# Designing a minibinder against YsnE

The target is YsnE, a putative N-acetyltransferase from Eubacteriales; the sequence used here may be one domain of the protein. The binder is a helical miniprotein of 92 residues.

Target sequence: MNYIVKRTTSEDVDFKFLEKQLDEELFQIYGEMQNNYSSHNTVRDLKTIIIYDDKKPIGCGCLKFLDCDLAEVKRVYVSLEYRNRGVAKIIVKEIEKLAIESNIKNIILQTGSRQKAAVNLYESMGYKLTENYGPYVNDNNSICMKKIV

Starting binder: SELEILESLFDLLSDEDIKFTKEEIKEILEKLREIIKKMKDKKERKWAMSMLNKLSKEHDKGVSPEKMVTMLASFVEPLIQFETGKPEYNYQ

The site spans the target's strand and turn from Lys64 to Cys68, its loop from Tyr133 to Asn141, and the stretch from Tyr30 to Val43. The binder's third and fourth helices lie against these surfaces, and its C-terminal tail reaches toward target Arg75. Structures and binding changes alike are computed predictions, not measurements.

Each round mutates the template, meaning the best binder so far, and is compared with it.

## The fourth helix and the tail

Round 1 changes proline 78 to methionine and glutamate 88 to aspartate. Pro78 rests on target Pro135, while Glu88 forms a salt bridge with target Arg75. The pair is predicted to improve binding and becomes the template. Met78 reaches target Leu66 and Tyr133 as well as Pro135. Asp88 hydrogen-bonds to target Asn35 and lies against Tyr37. Fuller hydrophobic packing and removal of a helix-straining proline may help, though either mutation could be responsible.

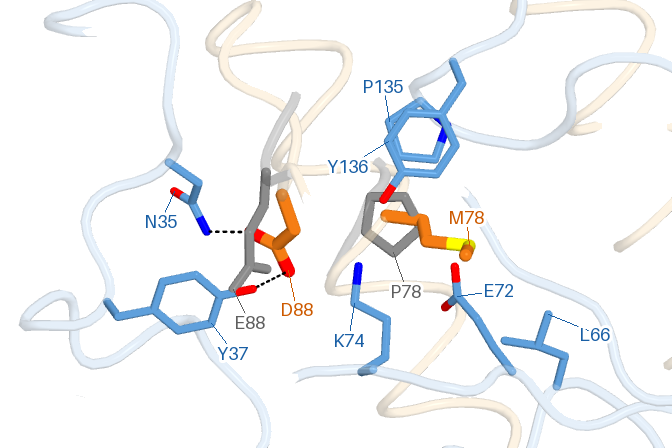
Glutamate 88 to aspartate and proline 78 to methionine near target Asn35, Tyr37, Leu66 and Pro135, with old side chains gray, new ones orange and target residues blue. These views use one predicted model apiece and draw its polar contacts as dashes; a bond that most other predictions lack is treated as absent in the text.

Round 2 takes methionine 71 to phenylalanine and serine 74 to asparagine. Met71 contacts target Leu66, Asp67 and Cys68; Ser74 touches target Lys64 and hydrogen-bonds to the Phe65 backbone. Predicted affinity is higher, and both mutations are carried forward. Phe71 adds target Phe65 to its partners, while Asn74 keeps the serine's interactions. A broad, rigid ring plausibly covers this strand better, but its effect is not isolated.

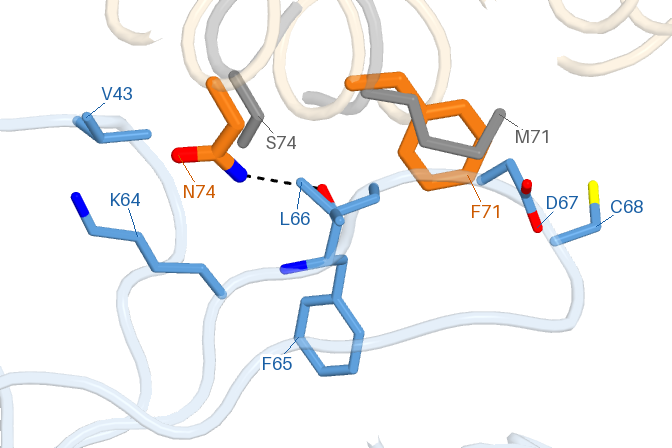
Methionine 71 to phenylalanine and serine 74 to asparagine beside target Lys64 through Cys68.

In round 3, glutamate 7 to aspartate accompanies glutamine 92 to asparagine. Glu7 has no stable partner, and Gln92 lies against target Gln115. Computed binding is essentially unchanged, so the template stays. Asp7 only grazes target Asn41, and Asn92 brushes target Val76 and Gln115, suggesting that both positions are peripheral.

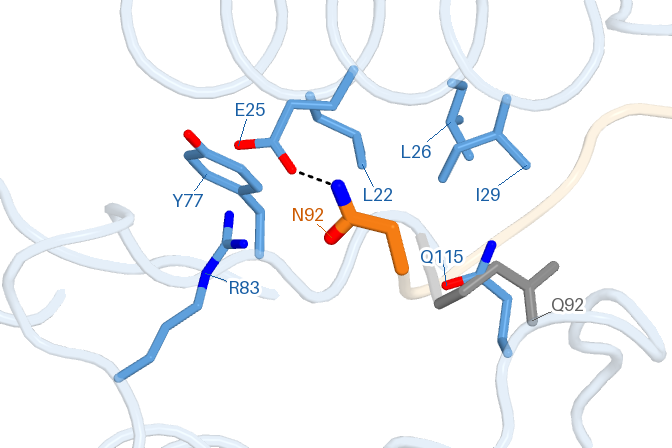
Glutamine 92 to asparagine, with target Leu26, Tyr77, Arg83 and Gln115.

Round 4 changes phenylalanine 71 to isoleucine and tyrosine 89 to isoleucine. Phe71 covers target Phe65 through Cys68. Tyr89 sits among target Tyr30, Met33, Gln34 and Asn141 and hydrogen-bonds to Asp139. The result is a large predicted loss, and the pair is dropped. Ile71 retains only target Asp67, and Ile89 only target Tyr30. Poorer coverage of the strand is a plausible cause, although the effects cannot be separated here.

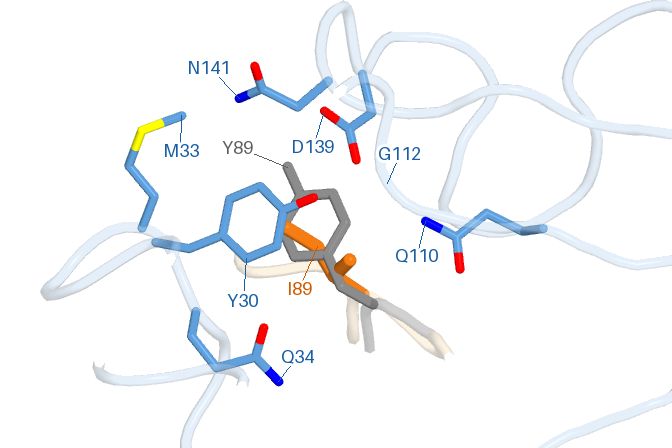
Tyrosine 89 to isoleucine among target Tyr30, Met33, Gln34, Asp139 and Asn141.

## The third helix and neighboring contacts

Round 5 combines methionine 51 to glycine with phenylalanine 71 to methionine. Met51 lightly touches target Leu66, Asp67 and Leu70, beside the strand that Phe71 covers. Computed binding goes down sharply, and the template is kept. Gly51 makes no lasting contact, while Met71 reaches the same residues as the ring did. Contacts alone explain little: methionine may fit less snugly, and glycine may loosen the third helix.

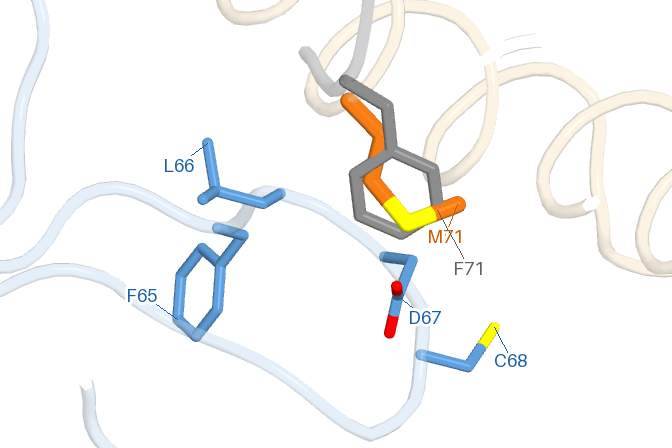
Phenylalanine 71 to methionine against target Phe65, Leu66, Asp67 and Cys68.

Round 6 brings isoleucine 18 to threonine and glutamate 44 to serine. The backbone of Ile18 hydrogen-bonds to target Arg44, and binder Glu44 leans on target Val137. Predicted affinity holds level, and neither mutation is adopted. Thr18 preserves the bond, which needs no particular side chain. Ser44 just skims target Val137 and Asn138, so close packing there appears dispensable.

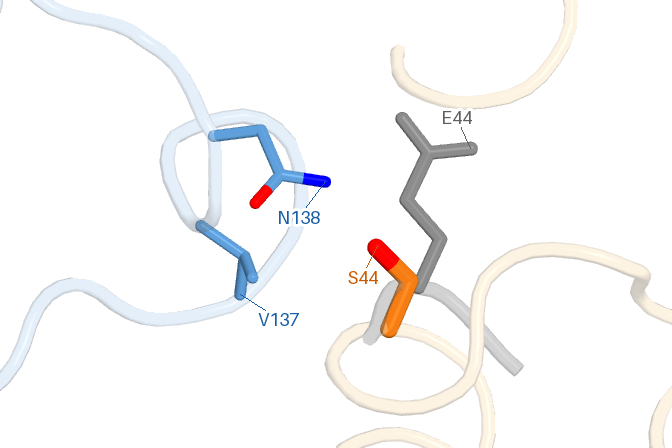
Glutamate 44 to serine beside target Val137 and Asn138.

Round 7 tests glutamate 44 to tyrosine with tyrosine 89 to phenylalanine. Glu44 touches target Val137, and Tyr89 bonds to target Asp139 from its place beside Tyr30. No real change in binding is predicted, and the template stands. Tyr44 contacts target Gly134 and Val137. Phe89, lacking the hydroxyl, loses the Asp139 bond and settles against target Tyr30 and Gln110. That bond seems inessential, unless the added packing offsets its loss.

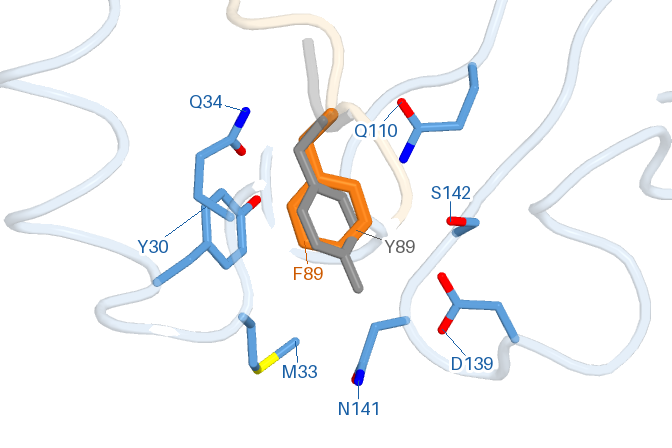
Tyrosine 89 to phenylalanine, with target Tyr30, Gln34, Gln110 and Asp139.

Round 8 changes phenylalanine 71 to asparagine and proline 87 to phenylalanine. Phe71 spans the target strand; Pro87 rests on target Pro135 and Tyr136 and pairs its backbone with Asn35. These mutations are expected to reduce affinity greatly and are discarded. Phe87 keeps the proline's partners and adds target Met33 and Asp139, but Asn71 loses target Phe65 and Cys68. A small polar group probably substitutes poorly for the ring, though losing proline's rigidity could also matter.

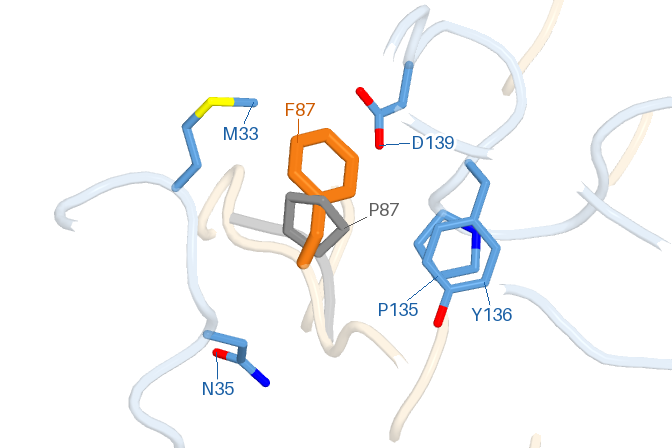
Proline 87 to phenylalanine near target Met33, Asn35, Pro135, Tyr136 and Asp139.

## The target's Asp67 turn and Gly134 loop

Round 9 pairs glutamate 58 to isoleucine with valine 69 to glutamate. Glu58 hydrogen-bonds to the target's Cys68 backbone, despite lying near the like-charged Asp67. Val69 contacts target Arg44. Predicted affinity is lower, so the template is unchanged. Ile58 still touches target Asp67 and Cys68 but cannot make the side-chain bond, and Glu69 finds no regular partner. These losses may outweigh the relief of charge repulsion.

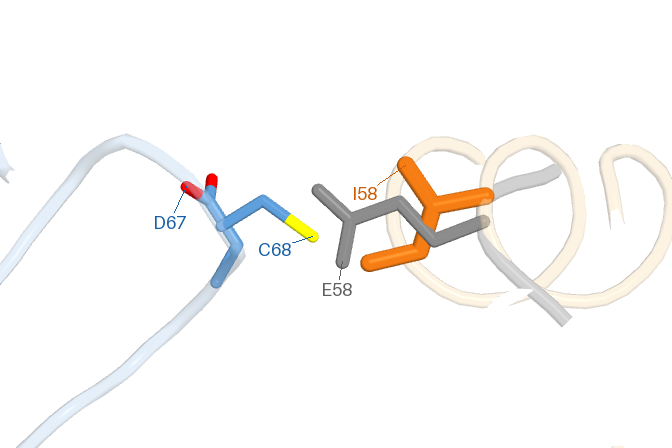
Glutamate 58 to isoleucine beside target Asp67 and Cys68.

Round 10 makes the mutations glutamate 44 to lysine and methionine 51 to glutamine. Glu44 lies on target Val137, and Met51 skirts target Leu66, Asp67 and Leu70. Computed binding stays about where it was, and the pair is set aside. Lys44 keeps the Val137 contact despite its reversed charge. Gln51 hydrogen-bonds to target Asp67 and the Leu66 backbone, perhaps only replacing bonds to water.

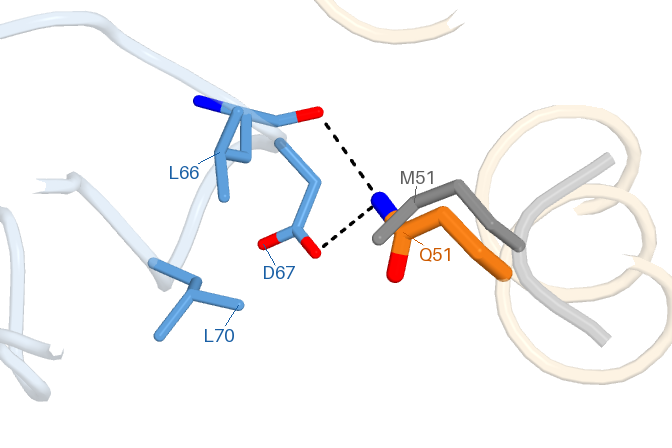
Methionine 51 to glutamine near target Leu66, Asp67 and Leu70.

In round 11, aspartate 41 to serine comes with tryptophan 47 to tyrosine. Asp41 hydrogen-bonds to target Asn138, and Trp47 covers target Tyr133, Gly134 and Val137. The pair is predicted to impair binding and is not kept. Both replacements preserve those contacts, and Tyr47 adds a bond to the target's Gly134 backbone. The cause may be indirect, since binder Met78 shifts away from target Leu66 and Tyr133.

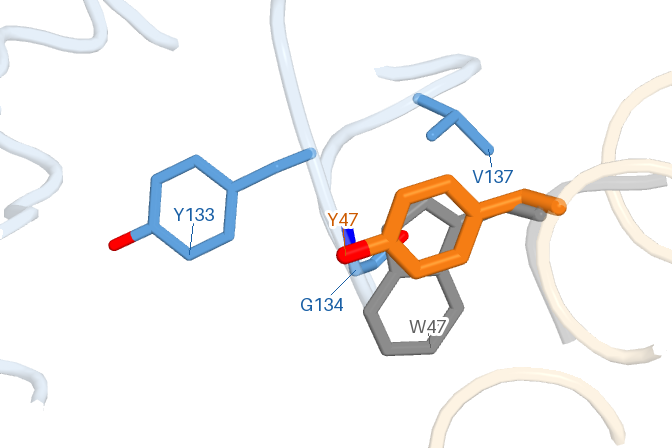
Tryptophan 47 to tyrosine against target Tyr133, Gly134 and Val137.

## Along the fourth helix

Round 12 changes phenylalanine 71 to leucine and phenylalanine 82 to tryptophan. The first ring lies along target Phe65 through Cys68, the second on target Gly134 and Pro135. Predicted affinity falls steeply, leaving the template in place. Leu71 no longer reaches target Cys68, while Trp82 keeps the same partners. The bulkier ring may crowd the loop, but the recurring predicted losses whenever Phe71 is replaced point toward position 71.

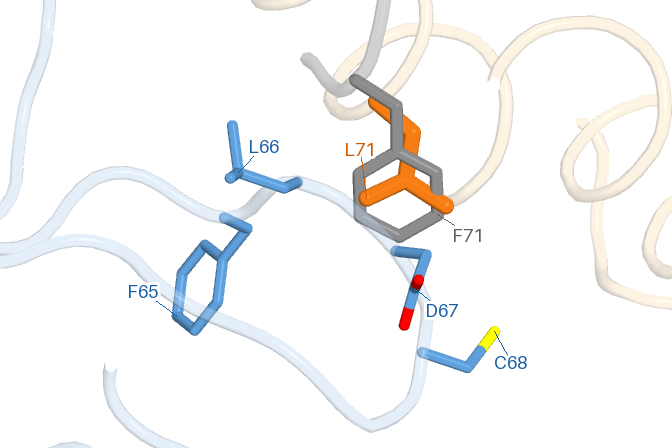
Phenylalanine 71 to leucine along target Phe65 through Cys68.

Round 13 joins alanine 73 to valine with phenylalanine 82 to isoleucine. Ala73 scarcely reaches target Val43, and Phe82 rests on target Gly134 and Pro135. This is a predicted gain, and the variant becomes the template. Binder Val73 now packs against target Val43, and Ile82 retains the ring's partners. Binder Glu77 and Ile80 also regain contact with target Val43 and Asn41, respectively. The helix may seat more closely, though the credit cannot be divided between the mutations.

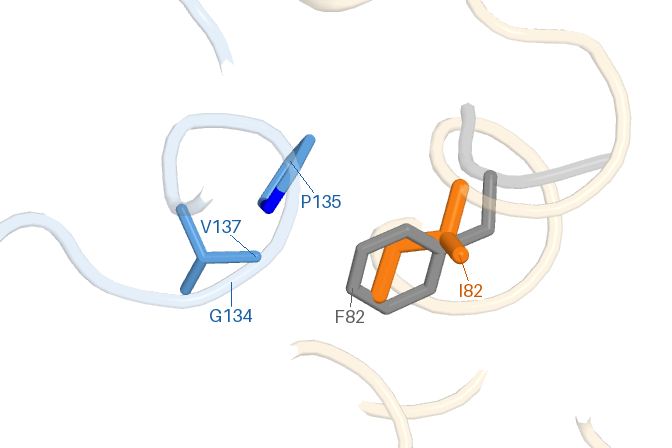
Phenylalanine 82 to isoleucine beside target Gly134, Pro135 and Val137.

## The tail and the rim of the site

Round 14 tries glutamate 44 to threonine and tyrosine 89 to alanine. Glu44 contacts target Val137; Tyr89 meets target Tyr30, Gln34 and Asn141 and bonds to Asp139. Predicted affinity is about the same, and the template is retained. Thr44 still touches Val137, while Ala89 makes only glancing contacts. Binder Tyr91 picks up target Tyr30, so the tail may compensate by rearranging. This tolerance suggests that losing Phe71 was the main problem in round 4.

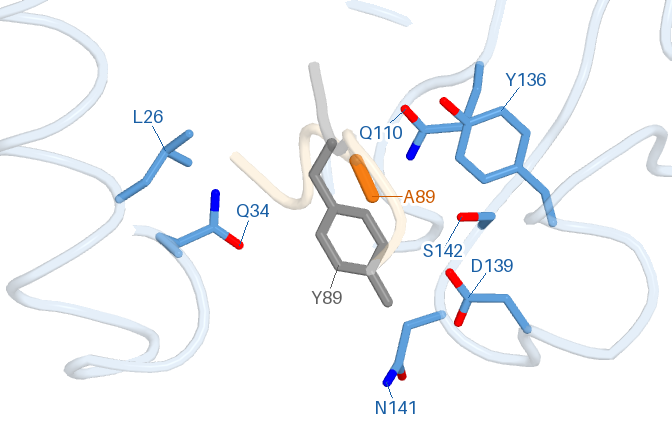
Tyrosine 89 to alanine, with target Leu26, Gln34, Gln110, Tyr136 and Asp139.

Round 15 changes tryptophan 47 to arginine and asparagine 90 to glutamine. Trp47 lies on target Tyr133 and Gly134, and Asn90 hydrogen-bonds to the backbone of target Arg75 and Gln110. Computed binding hardly moves, and neither mutation is taken up. Arg47 forms a salt bridge with target Glu131 and bonds to the Asn132 backbone, possibly making up for the lost aromatic packing. Gln90 remains bonded to target Arg75 and Gln110 and also touches Lys74.

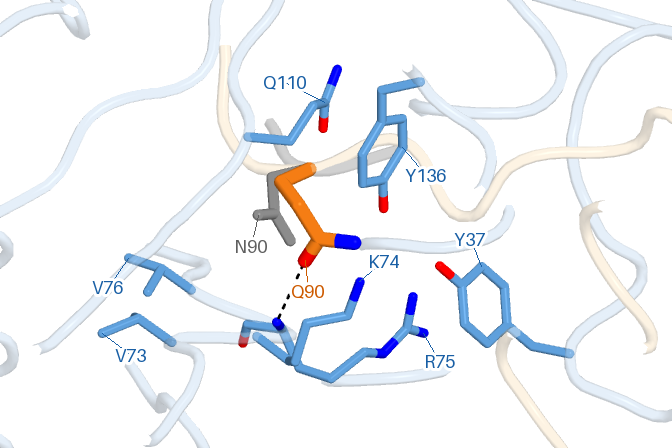
Asparagine 90 to glutamine near target Lys74, Arg75 and Gln110.

Round 16 combines glutamate 58 to aspartate with proline 87 to glutamate. Glu58 bonds to the target's Cys68 backbone; Pro87 contacts target Asn35, Pro135 and Tyr136. The prediction shows no appreciable change in binding, so the template remains. Asp58 preserves the Cys68 bond that isoleucine lost, consistent with that bond being useful. Glu87 lies against target Tyr136 and the like-charged Asp139, suggesting a permissive position.

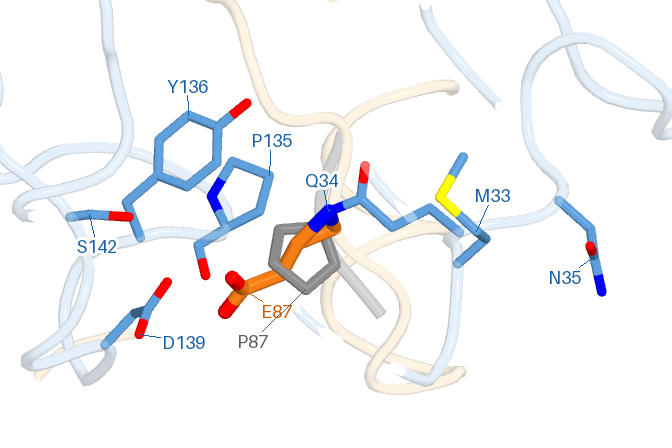
Proline 87 to glutamate near target Asn35, Pro135, Tyr136 and Asp139.

## What the target favors

The best design is the round 13 template, carrying Phe71, Val73, Asn74, Met78, Ile82 and Asp88. Its predicted binding is far better than that of the starting binder, and its interface is modelled with confidence.

Final binder: SELEILESLFDLLSDEDIKFTKEEIKEILEKLREIIKKMKDKKERKWAMSMLNKLSKEHDKGVSPEKMVTFLVNFVEMLIQIETGKPDYNYQ

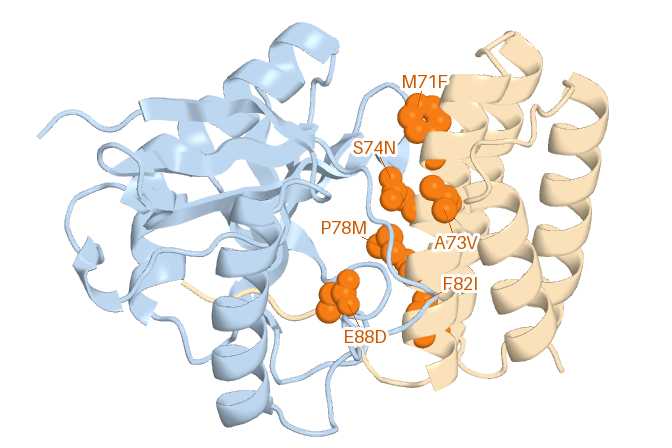
The whole final complex, with the target pale blue, the binder pale orange and side chains that differ from the start as orange spheres.

The predictions favor an interface built on the binder's fourth helix. The clearest preference is phenylalanine at 71, covering target Phe65 through Cys68. Every variant replacing it, whether with isoleucine, methionine, asparagine or leucine, shows a large predicted loss, although each carries a second mutation.

Around that ring, the favored binder has methionine at 78 bridging target Leu66 and the Tyr133 loop, valine at 73 against target Val43, and isoleucine at 82 on target Pro135. Its polar contacts include Asn74 to the target's Phe65 backbone, Asp88 to target Asn35 and Tyr37, and a carboxylate at 58 to the target's Cys68 backbone. These preferences all rest on paired mutations.

Binder position 44 accepts varied side chains, and positions 87, 89, 90 and 92 show some latitude, with no predicted gain from the changes tried. Besides replacing Phe71, the predictions argue against combining Ile58 with Glu69 or Ser41 with Tyr47, and they give reason for caution with glycine at 51 and tryptophan at 82. Overall, they favor close hydrophobic packing along the fourth helix over extra hydrogen bonds at the rim.